Researcher: The target is the bacterial biotin carboxyl carrier protein of acetyl-CoA carboxylase: MAQERTIKSPLPGVFYRRPNPESEPYVKEGDRIEAGTTIGLVGVMKSFHEIKADSGGVVVRFLVENEEPIRVGQDLLVLGD

The starting antibody Fv is: VH: QVQLQESGPGLVKPSETLSLTCTVSGFSSSRLTVHWVRQAPGKGLEWLGVINLLKNTDYNTPFTSRLTISVDTSKNQFSLKLSSVTAADTAVYYCAREHKAAFDHWGQGTLVTVSS VL: EIVLTQSPDFQSVTPKEKVTITCRASQSVDFLLHWYQQKPDQSPKLLIKHAKKLESGIPSRFSGSGSGTDFTLTINSLEAEDAATYYCQQMVALPSTFGQGTKLEIK

This is the structural model for those sequences.
Amino acid sequence: MAQERTIKSPLPGVFYRRPNPESEPYVKEGDRIEAGTTIGLVGVMKSFHEIKADSGGVVVRFLVENEEPIRVGQDLLVLGD
Amino acid sequence: QVQLQESGPGLVKPSETLSLTCTVSGFSSSRLTVHWVRQAPGKGLEWLGVINLLKNTDYNTPFTSRLTISVDTSKNQFSLKLSSVTAADTAVYYCAREHKAAFDHWGQGTLVTVSS
Amino acid sequence: EIVLTQSPDFQSVTPKEKVTITCRASQSVDFLLHWYQQKPDQSPKLLIKHAKKLESGIPSRFSGSGSGTDFTLTINSLEAEDAATYYCQQMVALPSTFGQGTKLEIK
Repeated sequence: MAQERTIKSPLPGVFYRRPNPESEPYVKEGDRIEAGTTIGLVGVMKSFHEIKADSGGVVVRFLVENEEPIRVGQDLLVLGD
Repeated sequence: QVQLQESGPGLVKPSETLSLTCTVSGFSSSRLTVHWVRQAPGKGLEWLGVINLLKNTDYNTPFTSRLTISVDTSKNQFSLKLSSVTAADTAVYYCAREHKAAFDHWGQGTLVTVSS
Repeated sequence: EIVLTQSPDFQSVTPKEKVTITCRASQSVDFLLHWYQQKPDQSPKLLIKHAKKLESGIPSRFSGSGSGTDFTLTINSLEAEDAATYYCQQMVALPSTFGQGTKLEIK
């Protein structure tokens, strides 16, 4: 009885897919990633925190857009095997 | 334009299960995160729970043993079931869409009275 | 759970006056604080989202300010149709919570 695995936001703030506007996204749909991989940032008032995968897998899809407001524990991206 | 409309029996006997639906029009329920909120007569707003796009639910602590929120995407309907009701569960019940962490669309609400 | 305390509970106001309503959070809610208006026998209506952003279709006499724990809803030049109960809400964490409400009446 498998449920979809997700990466959740540890903090409230604004979600960013890349480290700055001129960089590539940290990860893209279809990428295989490992535990500890940074998948995005959550930012509040110029303080930014990396959001890290707590397990490995394939990035299936993002559930939120770049620059979208997010709450604590919000599902951000779906991981597959 | 998204529209939400609650419906239910209006009157429920103590100890029975309150069962409500929230019908979505103008948008697919599969793309919505929906919250349920209630308001006892003359009182404030109380958050009950949420169902997200992945059908994962989260419930307010006092309700975890009695509350079930679900969605039937083929009917474009959300459902709320609250078991073992008492007079304290008499309230107007609302469903609301979350968009960017705010509730930007609400149903009209439906009054449920728990009485013998 | 994050408690939101509004002030005042009730206010009787004259048209054209400026009205301020405050909402204090028991812990930081950053900017994820929203304001709703509820008229008698109606559902709540979103006025201000993310502390300061006016929702589309809401008159510009409404504004919000604050961040963290202290927030204010301002109605500049009150109109009779603004008689309602106003609620703040935090969405920084679940369970989401609402303030106890502030009822405004017209003198």

Modeller: All structures and outcomes here are computed predictions, and none has been confirmed by experiment.

Researcher: With each chain numbered sequentially, is the heavy-chain K100Y candidate a stronger binder than the starting design?

Modeller: No, it is predicted to be weaker. Heavy-chain Lys100, in CDR-H3, rests against the target's Pro69, and with tyrosine there is no reliable placement to inspect. A flexible, positive side chain may suit this glutamate-rich patch better than a neutral ring does.

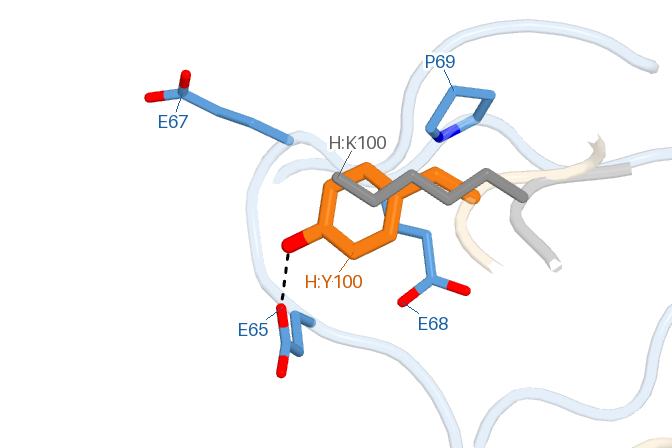
Heavy-chain K100Y, with the old side chain gray, the new one orange, and target Glu65, Glu67, Glu68 and Pro69 blue. The close-ups each come from a single predicted structure, whose polar contacts are dashed; the text follows the consensus of the predictions, so the two can differ.

Researcher: Can I order heavy-chain N56S with light-chain M91Q without losing binding?

Modeller: No, predicted binding drops sharply. Heavy-chain Asn56, in CDR-H2, only grazes the target's Asp75, while light-chain Met91, in CDR-L3, lies against the target's Arg71. Neither replacement can be placed with confidence. Making the methionine contact polar could be costly, but the two effects cannot be separated.

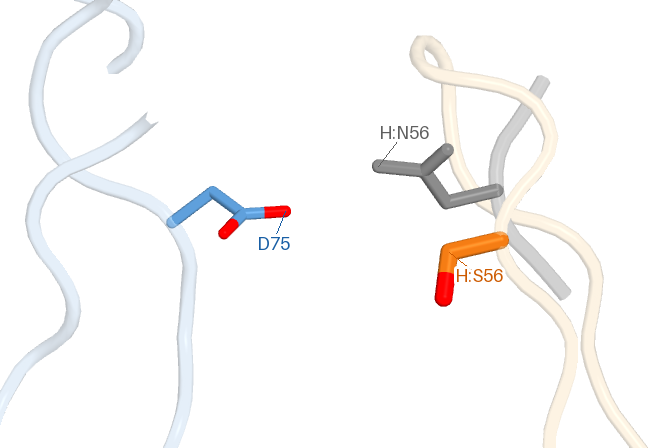
Heavy-chain N56S beside target Asp75.

Researcher: Does light-chain M91W help or hurt?

Modeller: It hurts badly in the prediction. Methionine can bend to fit the target's Arg71, and a large, rigid tryptophan may not fit the same space. That is an inference, since the new geometry is uncertain.

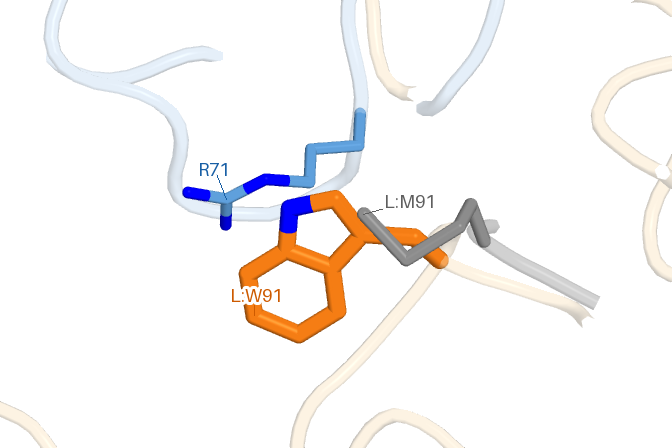
Light-chain M91W beside target Arg71.

Researcher: Is heavy-chain L54K a stronger binder than the current lead?

Modeller: No, it is modelled as weaker. Heavy-chain Leu54, in CDR-H2, sits against the target's Leu63, Asp75 and Val78. Where lysine would settle is unclear, but its charge may be unwelcome on a partly hydrophobic patch near the target's Arg61.

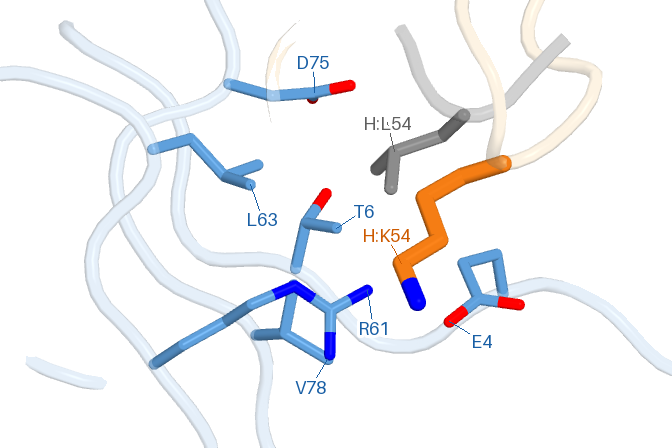
Heavy-chain L54K among target Glu4, Thr6, Arg61, Leu63, Asp75 and Val78.

Researcher: Can I combine heavy-chain E98Y with light-chain D30M and keep binding?

Modeller: No, binding is expected to fall steeply. Heavy-chain Glu98, in CDR-H3, forms a salt bridge with the target's Arg71, and light-chain Asp30, in CDR-L1, contacts the target's Val44. The new arrangement is uncertain, but neutral tyrosine cannot preserve the charge pair. That is a plausible cause, though neither substitution is isolated.

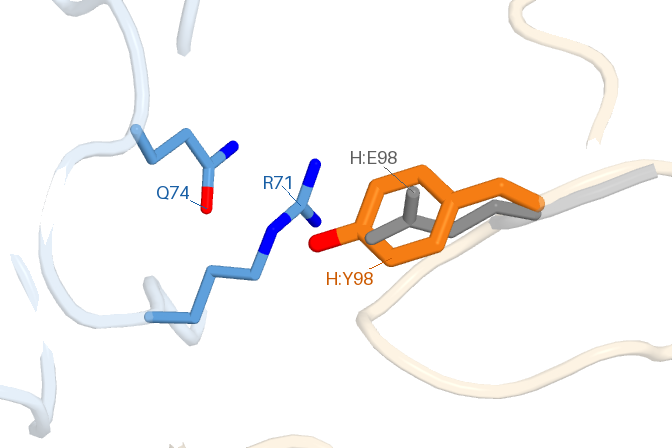
Heavy-chain E98Y, overlaid on the earlier design's pose, with target Arg71 and Gln74.

Researcher: Does light-chain L94E help or hurt?

Modeller: It hurts predicted binding greatly. Light-chain Leu94, in CDR-L3, leans on the target's Arg71. Glutamate might seem a natural partner for arginine, yet no dependable pose emerges. Opposite charge alone is apparently not enough at this position.

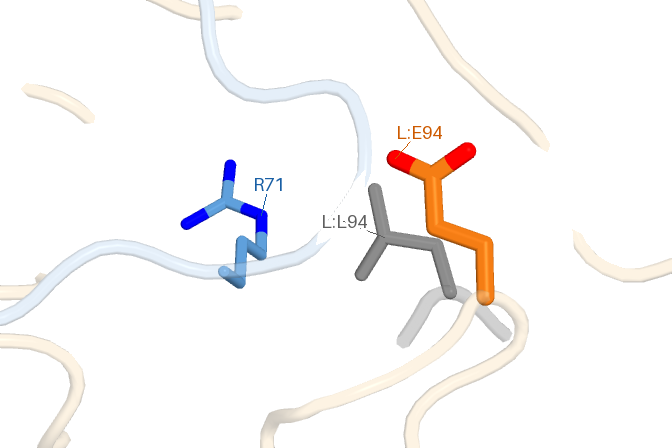
Light-chain L94E, overlaid on the earlier design's pose, with target Arg71.

Researcher: Does light-chain H50Y/V92Y bind more strongly than the current lead?

Modeller: No, it is computed to be weaker. Light-chain Tyr50, in CDR-L2, meets the target's Pro69 as histidine does. Light-chain Tyr92, in CDR-L3, keeps valine's contact with the target's Pro12 and its backbone hydrogen bond to the target's Val72, and adds packing against that valine. Light-chain Leu32 also gains contact with the target's Pro12. These contacts do not explain the decline.

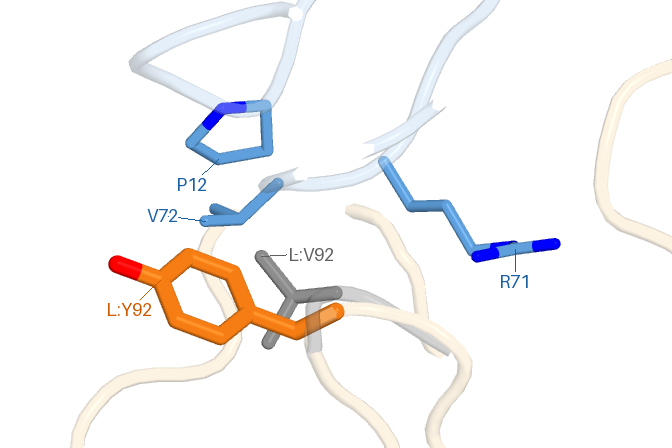
Light-chain V92Y with target Pro12, Arg71 and Val72.

Researcher: Can I order heavy-chain L54V without losing binding?

Modeller: Yes, binding is predicted to improve, and this becomes the current lead. Where leucine presses on the target's Leu63, Asp75 and Val78, valine keeps only Leu63, which neighbouring heavy-chain Leu53 now contacts too. The shorter, still nonpolar side chain may let CDR-H2 settle more comfortably.

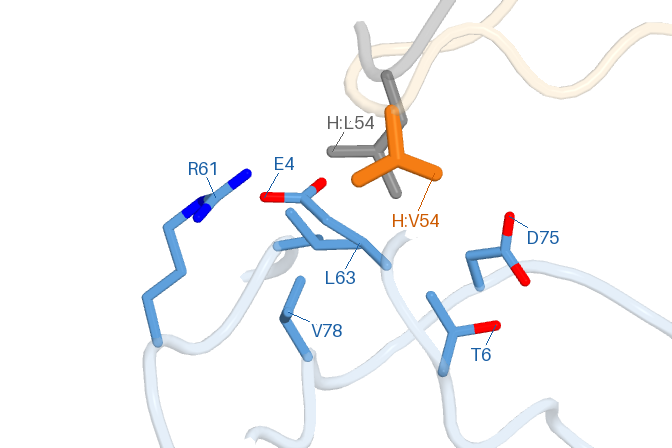
Heavy-chain L54V among target Glu4, Thr6, Arg61, Leu63, Asp75 and Val78.

Researcher: Does adding heavy-chain L53I help or hurt?

Modeller: Neither, as predicted binding is about the same. Both isomers give CDR-H2 a hydrophobic contact with the target's Leu63, so the branching seems to matter little. The current lead keeps leucine.

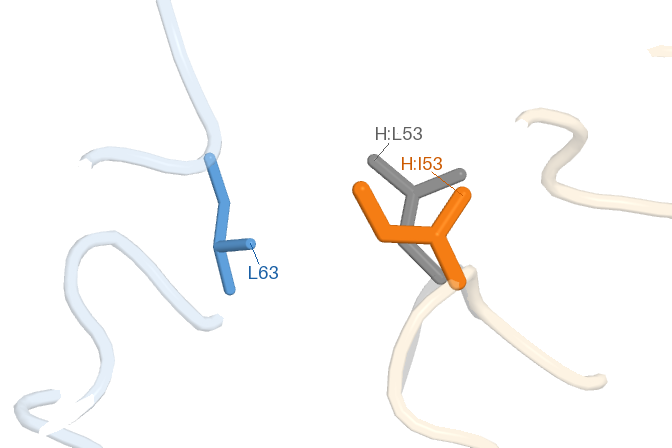
Heavy-chain L53I beside target Leu63.

Researcher: Is light-chain L94S a stronger binder than the current lead?

Modeller: No, it is predicted to be far weaker. Serine offers little of the surface that leucine lays against the target's Arg71, and its own position is uncertain. Giving up that contact with nothing in return may be the problem.

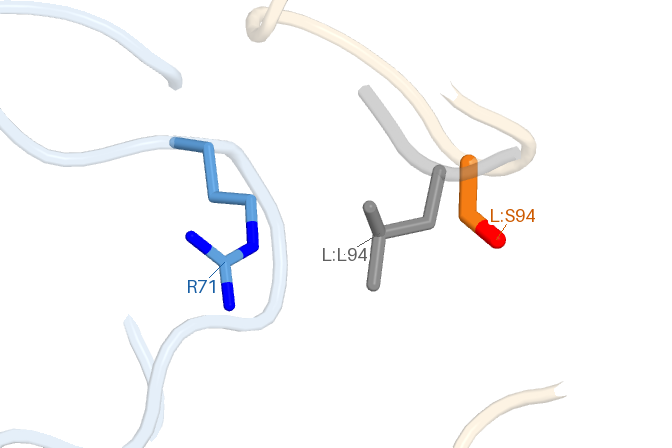
Light-chain L94S, overlaid on the earlier design's pose, with target Arg71.

Researcher: Can I order light-chain L32F/L94Q and expect to keep binding?

Modeller: No, modelled binding drops heavily. Light-chain Leu32, in CDR-L1, skims the target's Pro12, Pro69, Ile70 and Arg71, so phenylalanine could crowd that space. Glutamine also replaces the light-chain leucine resting on that arginine. With no trustworthy pose, either or both could be responsible.

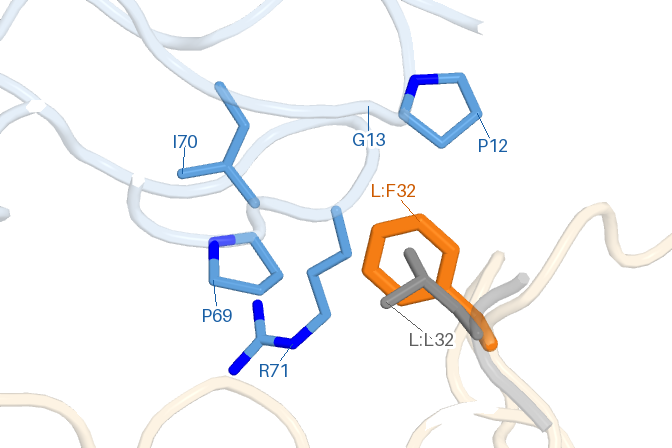
Light-chain L32F among target Pro12, Gly13, Pro69, Ile70 and Arg71.

Researcher: Does light-chain D30L/L94N help or hurt?

Modeller: It helps greatly in the prediction, and both substitutions join heavy-chain L54V in the current lead. Light-chain Asp30 only brushes the target's Val44 in the previous lead, whereas leucine nestles against the target's Pro12 and Met45, nonpolar partners that suit it. Light-chain Asn94 retains just a glancing contact with the target's Arg71.

The heavy-chain contacts change too. Its Arg31, in CDR-H1, gains packing against the target's Leu63 and a salt bridge to the target's Glu65, while its Leu53 leaves that leucine. Heavy-chain Asn56 gains a hydrogen bond to the target's Thr6. These gains may outweigh the lost packing, but neither substitution can be credited alone.

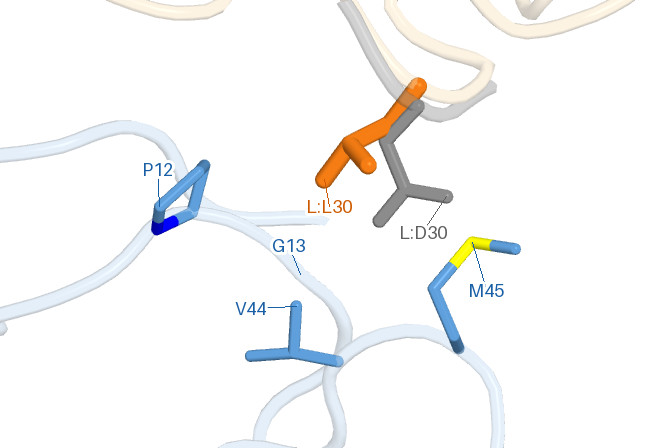
Light-chain D30L with target Pro12, Gly13, Val44 and Met45.

Researcher: Does heavy-chain N56S alone give a stronger binder than the current lead?

Modeller: No, it is computed to be much weaker. Heavy-chain Asn56 now hydrogen bonds with the target's Gln3, Thr6 and Asp75. Serine scarcely reaches the target's Gln3 and Asp75, and seems too short to replace the amide in that network. Heavy-chain Arg31 also loses its packing and salt bridge, although light-chain Leu30 picks up the target's Val44.

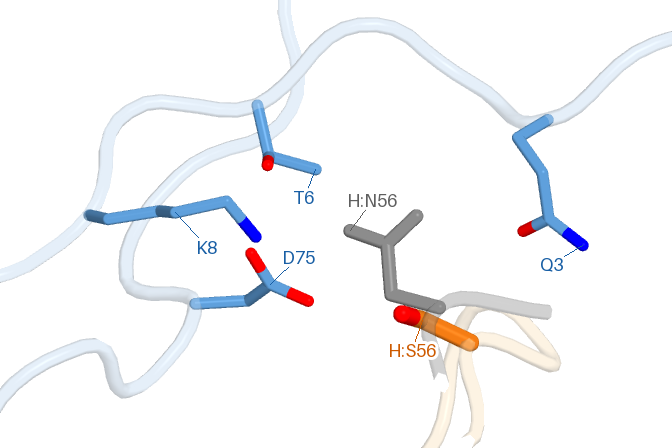
Heavy-chain N56S with target Gln3, Thr6, Lys8 and Asp75.

Researcher: Can I order heavy-chain V54R with light-chain A93Y without losing binding?

Modeller: No, a large loss is predicted. Heavy-chain Val54 sits lightly on the target in the current lead. Arginine contacts the target's Val78 and forms a salt bridge with its Glu4, but comes close to its like-charged Arg61, and heavy-chain Asn56 loses the bond to the target's Thr6.

In CDR-L3, light-chain Tyr93 contacts the target's Val72 as alanine does, while light-chain Leu30 and Leu32 gain the target's Val44 and Arg71, respectively. Charge repulsion would fit the earlier lysine result at heavy-chain position 54, though the tyrosine may contribute.

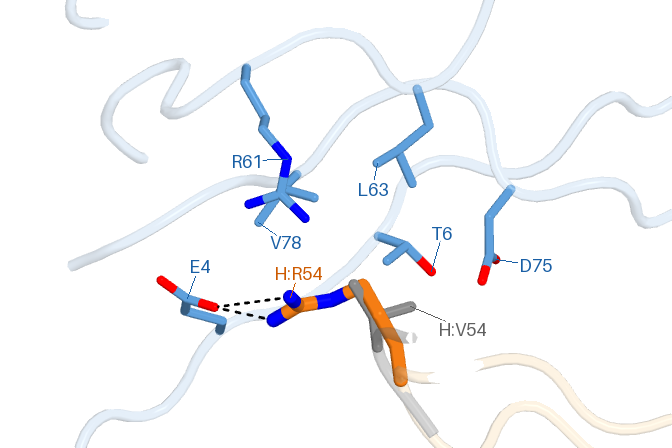
Heavy-chain V54R among target Glu4, Thr6, Arg61, Leu63, Asp75 and Val78.

Researcher: Does heavy-chain A101T help or hurt?

Modeller: It helps predicted binding and is carried forward. Heavy-chain Ala101, in CDR-H3, hardly reaches the target's Pro69, while threonine fits against both that proline and the target's Ile70. Light-chain Met91 also regains its contact with the target's Arg71. The slightly larger, branched side chain probably fills a gap.

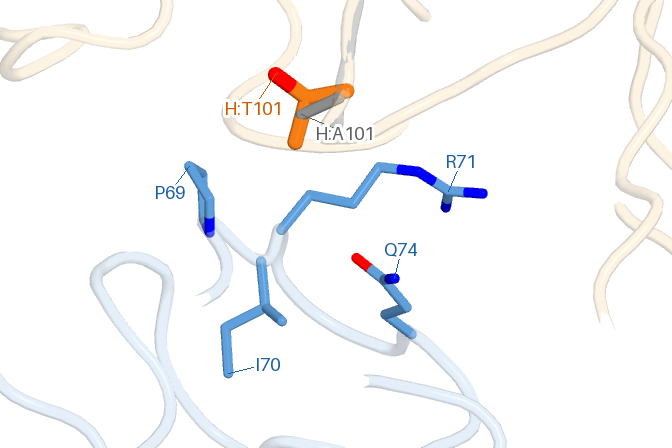
Heavy-chain A101T with target Pro69, Ile70, Arg71 and Gln74.

Researcher: Which design is best overall?

Modeller: The one with heavy-chain L54V/A101T and light-chain D30L/L94N. It is predicted to bind far better than the start, with a confidently modelled interface. Its sequence is: VH: QVQLQESGPGLVKPSETLSLTCTVSGFSSSRLTVHWVRQAPGKGLEWLGVINLVKNTDYNTPFTSRLTISVDTSKNQFSLKLSSVTAADTAVYYCAREHKTAFDHWGQGTLVTVSS VL: EIVLTQSPDFQSVTPKEKVTITCRASQSVLFLLHWYQQKPDQSPKLLIKHAKKLESGIPSRFSGSGSGTDFTLTINSLEAEDAATYYCQQMVANPSTFGQGTKLEIK

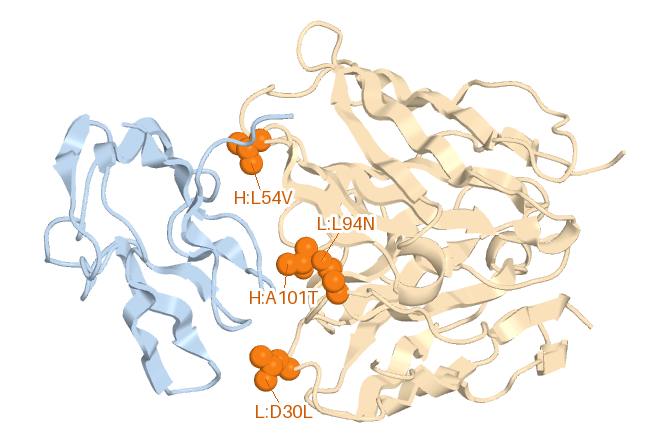
The whole final complex, with the target pale blue, the binder pale orange, and side chains that differ from the start as orange spheres.

Researcher: What does this target want from a binder?

Modeller: The predictions favor meeting the target's Arg71 with an acid at heavy-chain position 98 and a flexible methionine at light-chain position 91. Around the target's Pro69 and Ile70, they favor heavy-chain Lys100 and the small, branched Thr101, with the rings of light-chain Phe31 and His50 also covering the proline.

Near the target's Pro12 and Met45, the favored design has a nonpolar leucine at light-chain position 30, supported only together with light-chain Asn94. Compact light-chain Val92 and Ala93 hold the target's Val72 through a backbone hydrogen bond and packing. On the heavy chain, the Asn52 and Asn56 amides bond to the target's Asp75, Arg31 pairs with the target's Glu65, and position 54 does best with a small, uncharged valine.

The predictions argue against positive charge at heavy-chain position 54, shortening heavy-chain Asn56, and bulky aromatics at heavy-chain position 100 or light-chain position 91. They also disfavor replacing light-chain Leu94 with glutamate or serine alone. Every candidate that introduces an aromatic side chain fares worse, even when it adds contacts.